# Nanobody substitutions against a putative pterin-4-alpha-carbinolamine dehydratase

The target was a putative pterin-4-alpha-carbinolamine dehydratase from Piscirickettsiaceae.

Target sequence: MTTEIALKDQSCETIEKGSKAMIIPRIESYLSQMPGWDVPLDYQTLTKTFSFKNYHQTVAFVNAITWVAHKEDHHPEICFGYNECKVILTTHSIKGISQNDFIMAAKIDALLD

Starting nanobody, numbered sequentially: QVQLVESGGGSVQAGGSLRLSCAASGSTSNIESMGWFRQAPGKEREGVAALRKSTGSTYYANSVKGRFTVSLDNAKNTVYLQMNSLKPEDTALYYCAAKVVTKDESGQNIYQTYWGQGTQVTVSA

Structure prediction before any mutation:
Amino acid sequence: MTTEIALKDQSCETIEKGSKAMIIPRIESYLSQMPGWDVPLDYQTLTKTFSFKNYHQTVAFVNAITWVAHKEDHHPEICFGYNECKVILTTHSIKGISQNDFIMAAKIDALLD
Amino acid sequence: QVQLVESGGGSVQAGGSLRLSCAASGSTSNIESMGWFRQAPGKEREGVAALRKSTGSTYYANSVKGRFTVSLDNAKNTVYLQMNSLKPEDTALYYCAAKVVTKDESGQNIYQTYWGQGTQVTVSA
Repeated sequence: MTTEIALKDQSCETIEKGSKAMIIPRIESYLSQMPGWDVPLDYQTLTKTFSFKNYHQTVAFVNAITWVAHKEDHHPEICFGYNECKVILTTHSIKGISQNDFIMAAKIDALLD
Repeated sequence: QVQLVESGGGSVQAGGSLRLSCAASGSTSNIESMGWFRQAPGKEREGVAALRKSTGSTYYANSVKGRFTVSLDNAKNTVYLQMNSLKPEDTALYYCAAKVVTKDESGQNIYQTYWGQGTQVTVSA
């Protein structure tokens, strides 16, 4: 058994041309460790909706995500309103999900620790 | 706590048709979507078709569009895959999947995917 670095402590990497999207068994393995995140059965996106008390907390969370996205150079789609923020992660160059999507998801979860 | 049982697999000549069925049992009220996947020997499992229960919206892999149709009988919690114009490259073990959504004590959505054991489809030239 090798020692694995936690997703939140990993760094997003440049996706090489011609790389394949993550296979379903590996996606399901990561999802079992990530409450609240979902991958619909088309296996294209990794999504979670976060709820907050008010608009201020919601916008603050959005801003924190954008900082992480900038540092990792991997950018989610973010949809938010008064007290909810939906985060949608995908890797467009491979038309699917990559390790980077799970790294970002874990770092985003960690913002609320 | 969802069990999925596939049926309807078999052998057929190229150009033929088969209809797969997948019956869900157990805690079926929380099923959000159902779908079909396949895995040929030496290849990765791939998505074939899926259907969202609440909206009826569907997804198809490009390789099967126009030939396969997914449908759902809500009363029986049974998803079907009608496979027409079958080709030898459609030969695979076909799996049913169901995505279930529940809420934890704090109201957060919890998603789980359940898989069937698979049914073999073999298409001879």

All structures and binding effects described here were computed, and none was tested by experiment.

## Q108T, I110L and T113L

In the binder's CDR3, Gln108 touched target Pro35 and Gly36 and hydrogen-bonded to Lys48, Ile110 touched Pro35, and Thr113 hydrogen-bonded to Glu28. The substitutions were predicted to improve binding, and this candidate became the parent sequence.

Leu113 rested against target Glu28 and binder Ala50 gained contact with Leu41, while positions 108 and 110 largely disengaged. The new packing may have outweighed the lost hydrogen bonds.

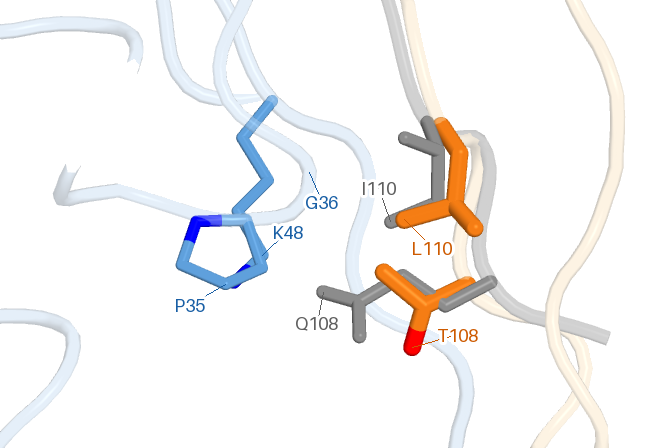
Q108T and I110L near target Pro35, Gly36 and Lys48, with old side chains gray, new ones orange and target residues blue. The close-ups each come from a single predicted structure, whose polar contacts are dashed; some don't hold up in repeat predictions, and the text doesn't count them.

## R52E, K99R and N109P

Binder Arg52, in CDR2, grazed target Pro40. In CDR3, Lys99 formed a salt bridge with Asp38 and a hydrogen bond to the Val39 backbone, while Asn109 bonded backbone to backbone with Gly36. This candidate ranked lower.

Arg99 added bonds to target Glu28 and Tyr43, and Pro109 kept the backbone bond. However, the pose shifted and framework Phe37 lost target Leu41, possibly offsetting those gains.

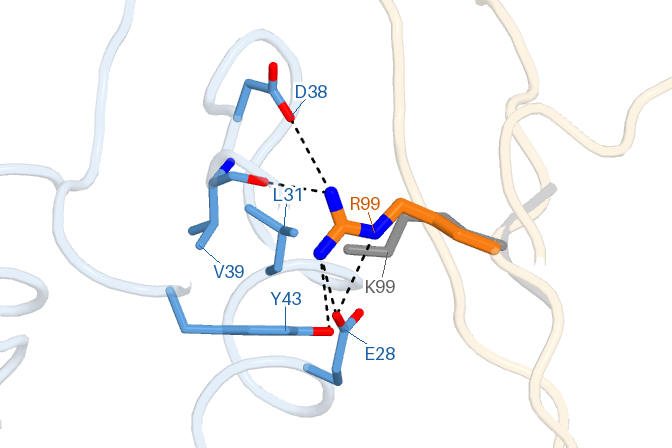
K99R near target Glu28, Asp38, Val39 and Tyr43, with the old binder overlaid on the new pose.

## E32K, S54D and K99R

Neither Glu32 in CDR1 nor Ser54 in CDR2 had a lasting contact, whereas Lys99 engaged target Asp38 and Val39. Predicted to bind more tightly, the candidate became the parent sequence.

Lys32 formed a salt bridge with target Asp38, and Arg99 bridged Glu28 and Asp38 while keeping the Val39 bond. Binder Asp54 remained unengaged. Positive charge probably suited this acidic patch.

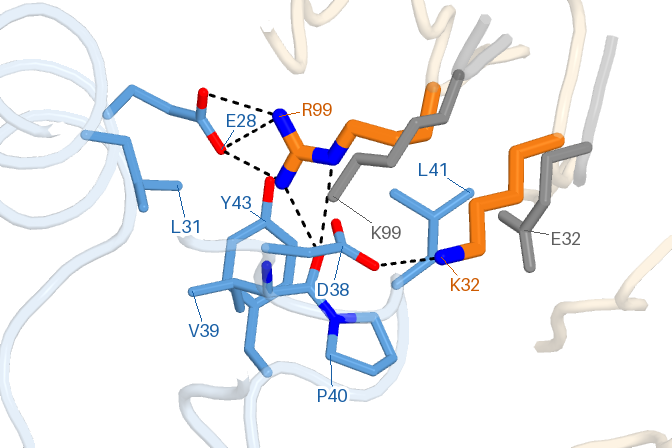
K99R and E32K beside target Glu28, Asp38 and Val39.

## M34F, Y59M and R99K

Met34 in CDR1 brushed target Leu41, Tyr59 in CDR2 lay against Asp42, and Arg99 paired with Glu28 and Asp38. Together the substitutions were predicted to impair binding.

Phe34 and Met59 kept similar contacts, but Lys99 lost the bridge to target Glu28 while gaining contact with Leu41. Arginine's longer, forked side chain may have spanned the site better.

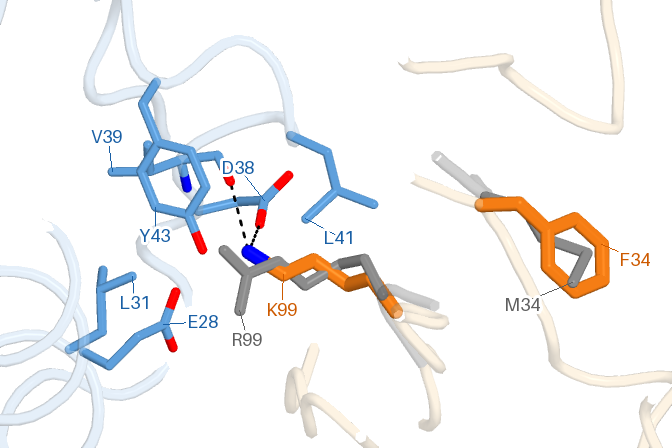
R99K and M34F with target Glu28, Asp38 and Leu41.

## A50L, N109E and L113V

Ala50 in CDR2 touched target Leu41, while CDR3 Asn109 bonded to the Gly36 backbone and Leu113 contacted Glu28. The candidate ranked far lower.

It could not be placed reliably on the target, so its contacts were unknown. Leucine may have crowded the space that alanine fitted.

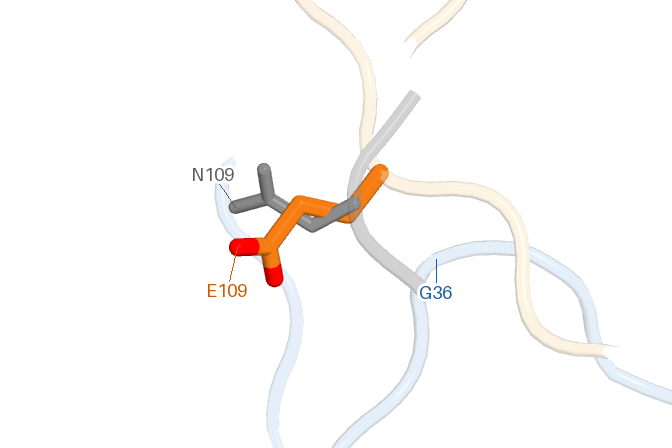
N109E beside target Gly36.

## G35S, Y59N and L113Q

Binder Gly35, in CDR1, lightly touched target Leu41; Tyr59 and Leu113 leaned on target Asp42 and Glu28, respectively. Much weaker binding was predicted.

No dependable pose emerged. Exchanging an aromatic ring and a leucine for polar amides may have removed useful packing.

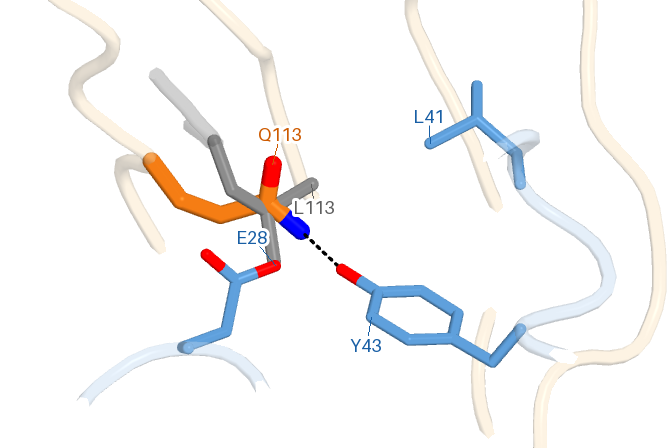
L113Q near target Glu28, Leu41 and Tyr43.

## T108R, Y111V and L113Y

Within CDR3, Thr108 contacted target Pro35, Tyr111 lay along Gly36, Trp37 and Asp38, and Leu113 met Glu28. These substitutions were predicted to impair binding severely.

The binder's placement was uncertain. Valine was plausibly too short to cover the target loop as tyrosine had, although either enlarged residue could also have interfered.

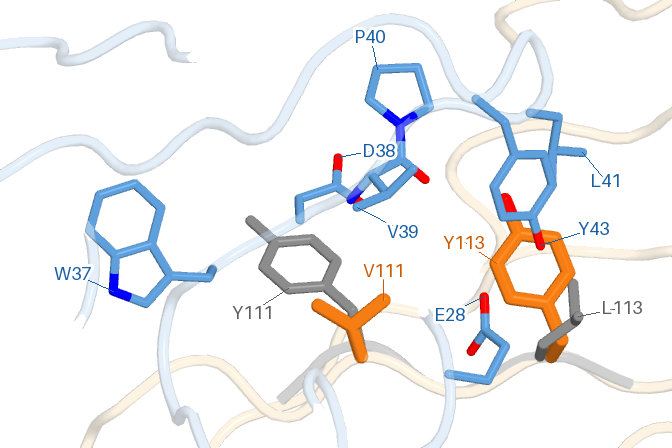
L113Y and Y111V overlaid on the parent pose, near target Glu28, Trp37 and Asp38.

## Y59D, T108I and N109V

Binder Tyr59 touched target Asp42, Thr108 touched Pro35, and Asn109 shared a backbone hydrogen bond with Gly36. This combination ranked far below the parent sequence.

No convincing complex was obtained. One possible cause was repulsion between the new Asp59 and target Asp42.

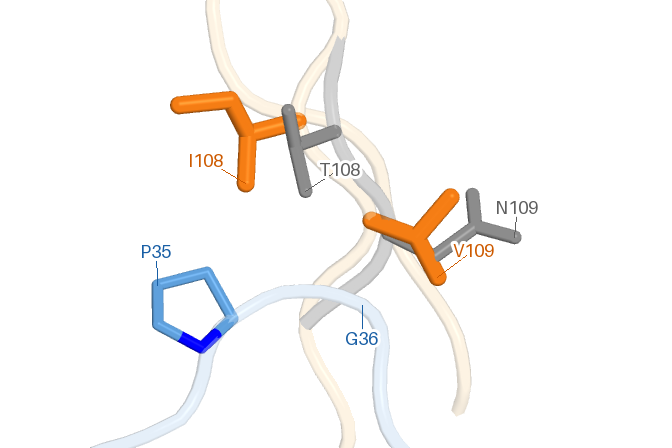
N109V and T108I overlaid on the parent pose, beside target Pro35 and Gly36.

## S33Y, R52E and T102S

Ser33 in CDR1 contacted target Leu41, while binder Arg52 and CDR3 Thr102 had no persistent partners. The candidate ranked higher and was carried forward as the parent sequence.

Tyr33 hydrogen-bonded to target Asp38 and lay against Asp38, Pro40 and Leu41. Binder Arg99 lost its Asp38 bridge but gained a hydrogen bond to Tyr43. Since Glu52 and Ser102 stayed out of contact, tyrosine's ring and hydroxyl offered the likeliest explanation, though S33Y was never tested alone.

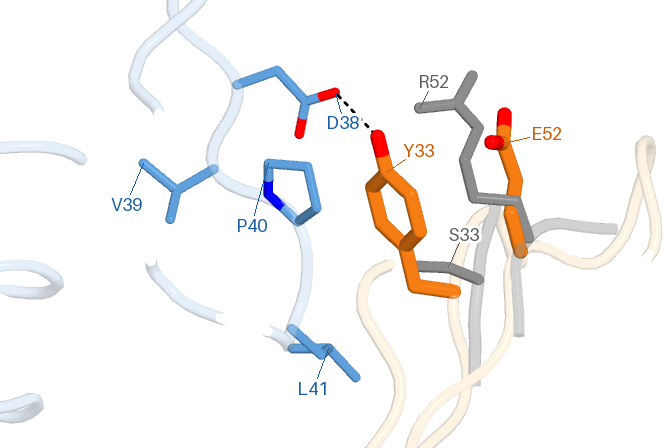
S33Y and R52E with target Asp38, Pro40 and Leu41.

## G35V, A50W and L110R

Binder Gly35 grazed target Leu41, Ala50 rested on that same leucine, and Leu110 contacted Pro35. The resulting nanobody was predicted to bind far more weakly.

Its pose was unresolved. As with A50L, added bulk may have left too little room for target Leu41.

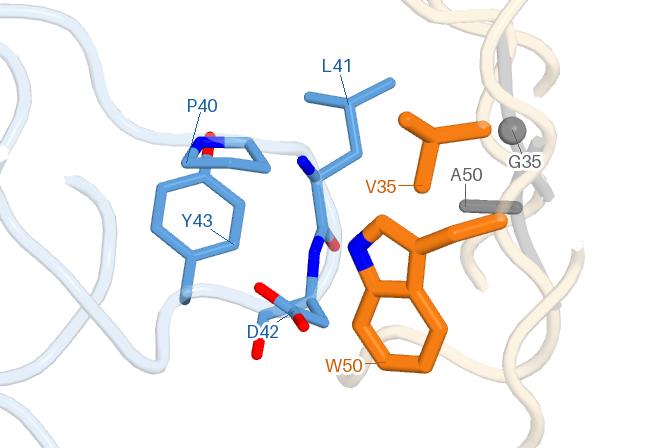
A50W and G35V overlaid on the parent pose, around target Leu41, Asp42 and Tyr43.

## Y59H, R99L and T108W

Binder Tyr59 met target Asp42 and Thr108 met Pro35, while Arg99 bonded to Glu28, Tyr43 and the Val39 backbone. The candidate ranked much lower.

No trustworthy contacts could be assigned. Leucine's side chain could supply neither arginine's charge nor its hydrogen bonds, which probably contributed.

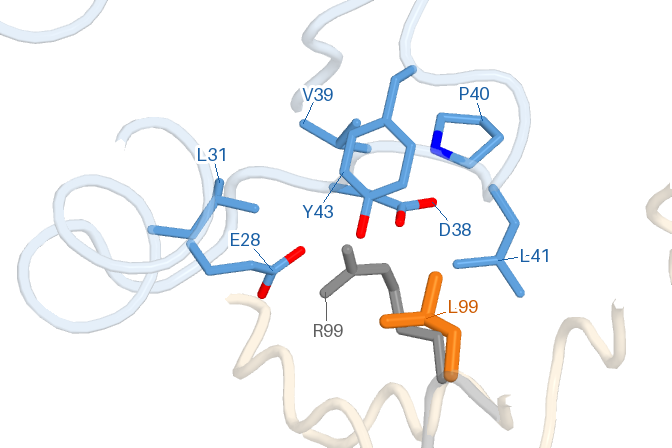
R99L overlaid on the parent pose, near target Glu28, Val39 and Tyr43.

## Y33L, G35Y and R99M

Binder Tyr33 covered target Asp38, Pro40 and Leu41, Gly35 skimmed Leu41, and Arg99 held Glu28, Val39 and Tyr43. Replacing them was predicted to impair binding greatly.

The model settled on no clear arrangement. Lost polar bonds at positions 33 and 99, or crowding at 35, could have been responsible.

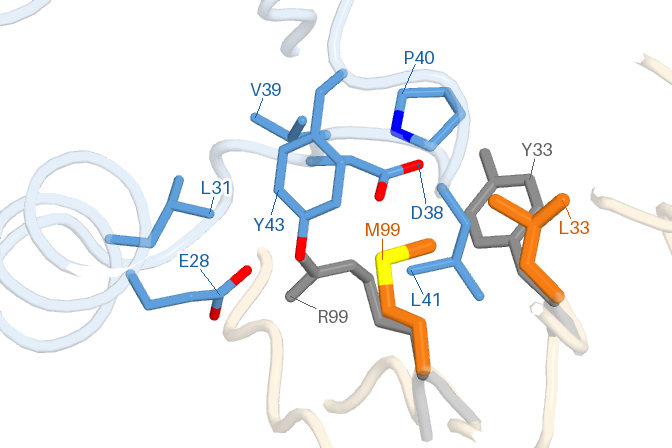
R99M and Y33L overlaid on the parent pose, with target Glu28, Asp38 and Pro40.

## Y59I, L110F and Y111M

Binder Tyr59 contacted target Asp42, Leu110 contacted Pro35, and Tyr111 stretched from Gly36 to Asp38. This candidate was predicted to bind more weakly.

Ile59 still reached Asp42, but Phe110 only brushed Pro35. Met111 touched target Leu31 and Asp38 while losing Gly36 and Trp37, suggesting that reduced coverage of the loop was costly.

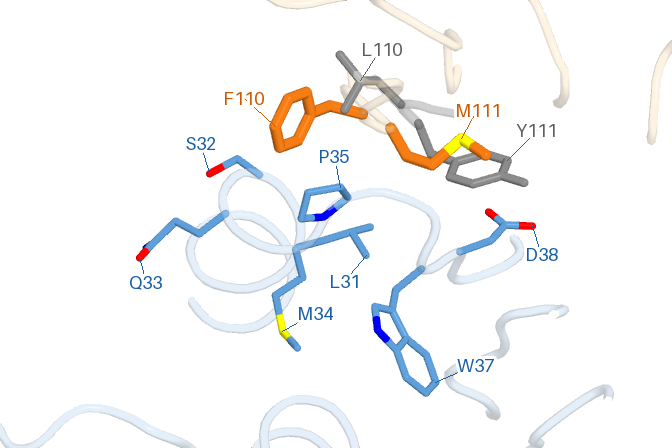
Y111M and L110F near target Leu31, Pro35, Trp37 and Asp38.

## G35D, A97L and L113V

Binder Gly35 and CDR3 Ala97 both made marginal contact with target Leu41, and Leu113 lay against Glu28. The substitutions left the candidate ranked far lower.

Its position on the target was doubtful. Charge and bulk beside the nonpolar Leu41 may have been unfavorable, as may the shorter side chain at 113.

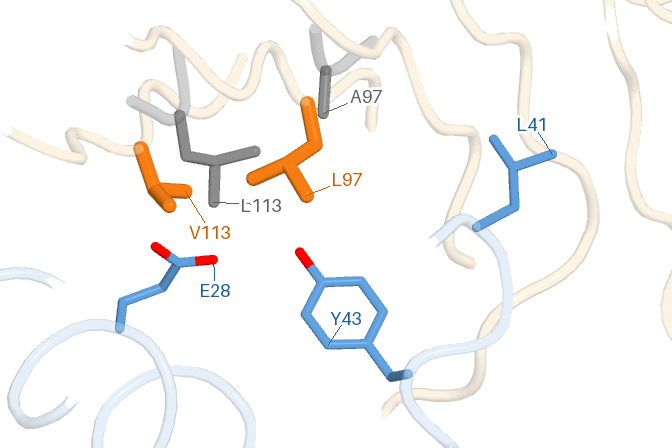
L113V and A97L with target Glu28, Leu41 and Tyr43.

## K32R, Y33F and L113R

Target Asp38 formed a salt bridge with binder Lys32 and a hydrogen bond with Tyr33, while Glu28 touched binder Leu113. Binding was predicted to be much weaker.

There was no reliable pose to explain the drop. Phenylalanine lacked the hydroxyl for bonding to Asp38, but either arginine might also have fitted poorly.

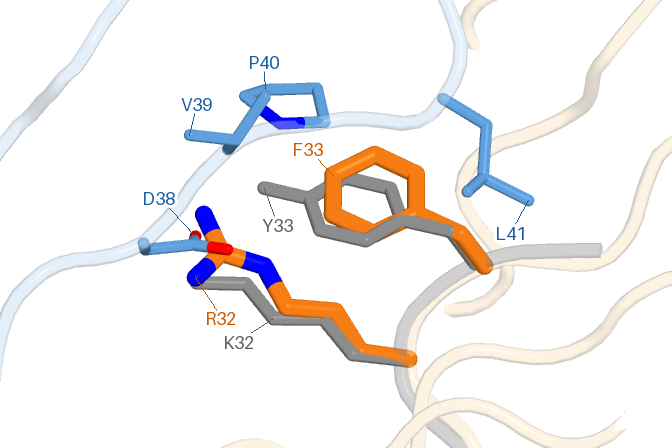
Y33F and K32R overlaid on the parent pose, beside target Asp38, Pro40 and Leu41.

## G35F, Y111G and L113W

Binder Gly35 just reached target Leu41, Tyr111 covered Gly36 through Asp38, and Leu113 touched Glu28. This candidate ranked far lower.

It adopted a different pose, with Phe35 against target Ile24 and Glu28, Trp113 against Glu28, and Gly111 grazing Leu41. Removing the tyrosine ring while adding bulk elsewhere probably disrupted the original fit.

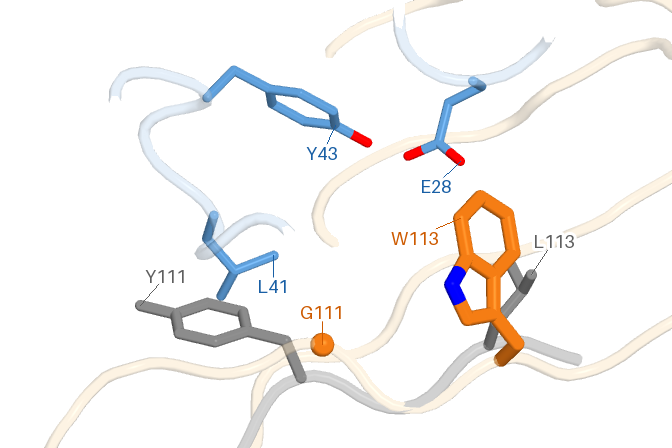
L113W and Y111G near target Glu28, Leu41 and Tyr43, with the old binder overlaid on the new pose.

## The resulting design

The best design combined Q108T, I110L and T113L with E32K, S54D and K99R, followed by S33Y, R52E and T102S. It ranked far higher than the starting nanobody, and its interface was predicted with confidence.

Final sequence: QVQLVESGGGSVQAGGSLRLSCAASGSTSNIKYMGWFRQAPGKEREGVAALEKDTGSTYYANSVKGRFTVSLDNAKNTVYLQMNSLKPEDTALYYCAARVVSKDESGTNLYQLYWGQGTQVTVSA

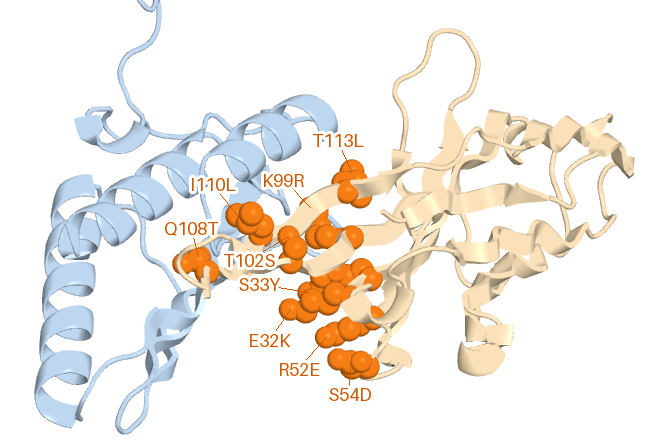
The final complex, with the target pale blue, the binder pale orange and side chains that differ from the start as orange spheres.

## What the predictions favored

Because substitutions came in groups, individual preferences remained inferences. The predictions favored positive charges and hydrogen-bond donors facing the target's acidic residues: binder Lys32 and Tyr33 at Asp38, and Arg99 at Glu28, where it also reached Val39 and Tyr43.

They also favored broad packing. Binder Tyr33 covered target Pro40 and Leu41, Tyr111 covered Gly36 through Asp38, Tyr59 met Asp42, and the unvaried Phe37 contacted Ile24, Leu41 and Tyr43. Binder Leu113 suited Glu28, Thr108 and Leu110 met Pro35, and the Asn109 backbone bonded to Gly36.

Small residues at binder positions 35, 50 and 97 appeared to leave room for target Leu41. The predictions disfavored combinations that enlarged these residues, made position 99 nonpolar, or replaced Leu113 or the tyrosines at 33, 59 and 111.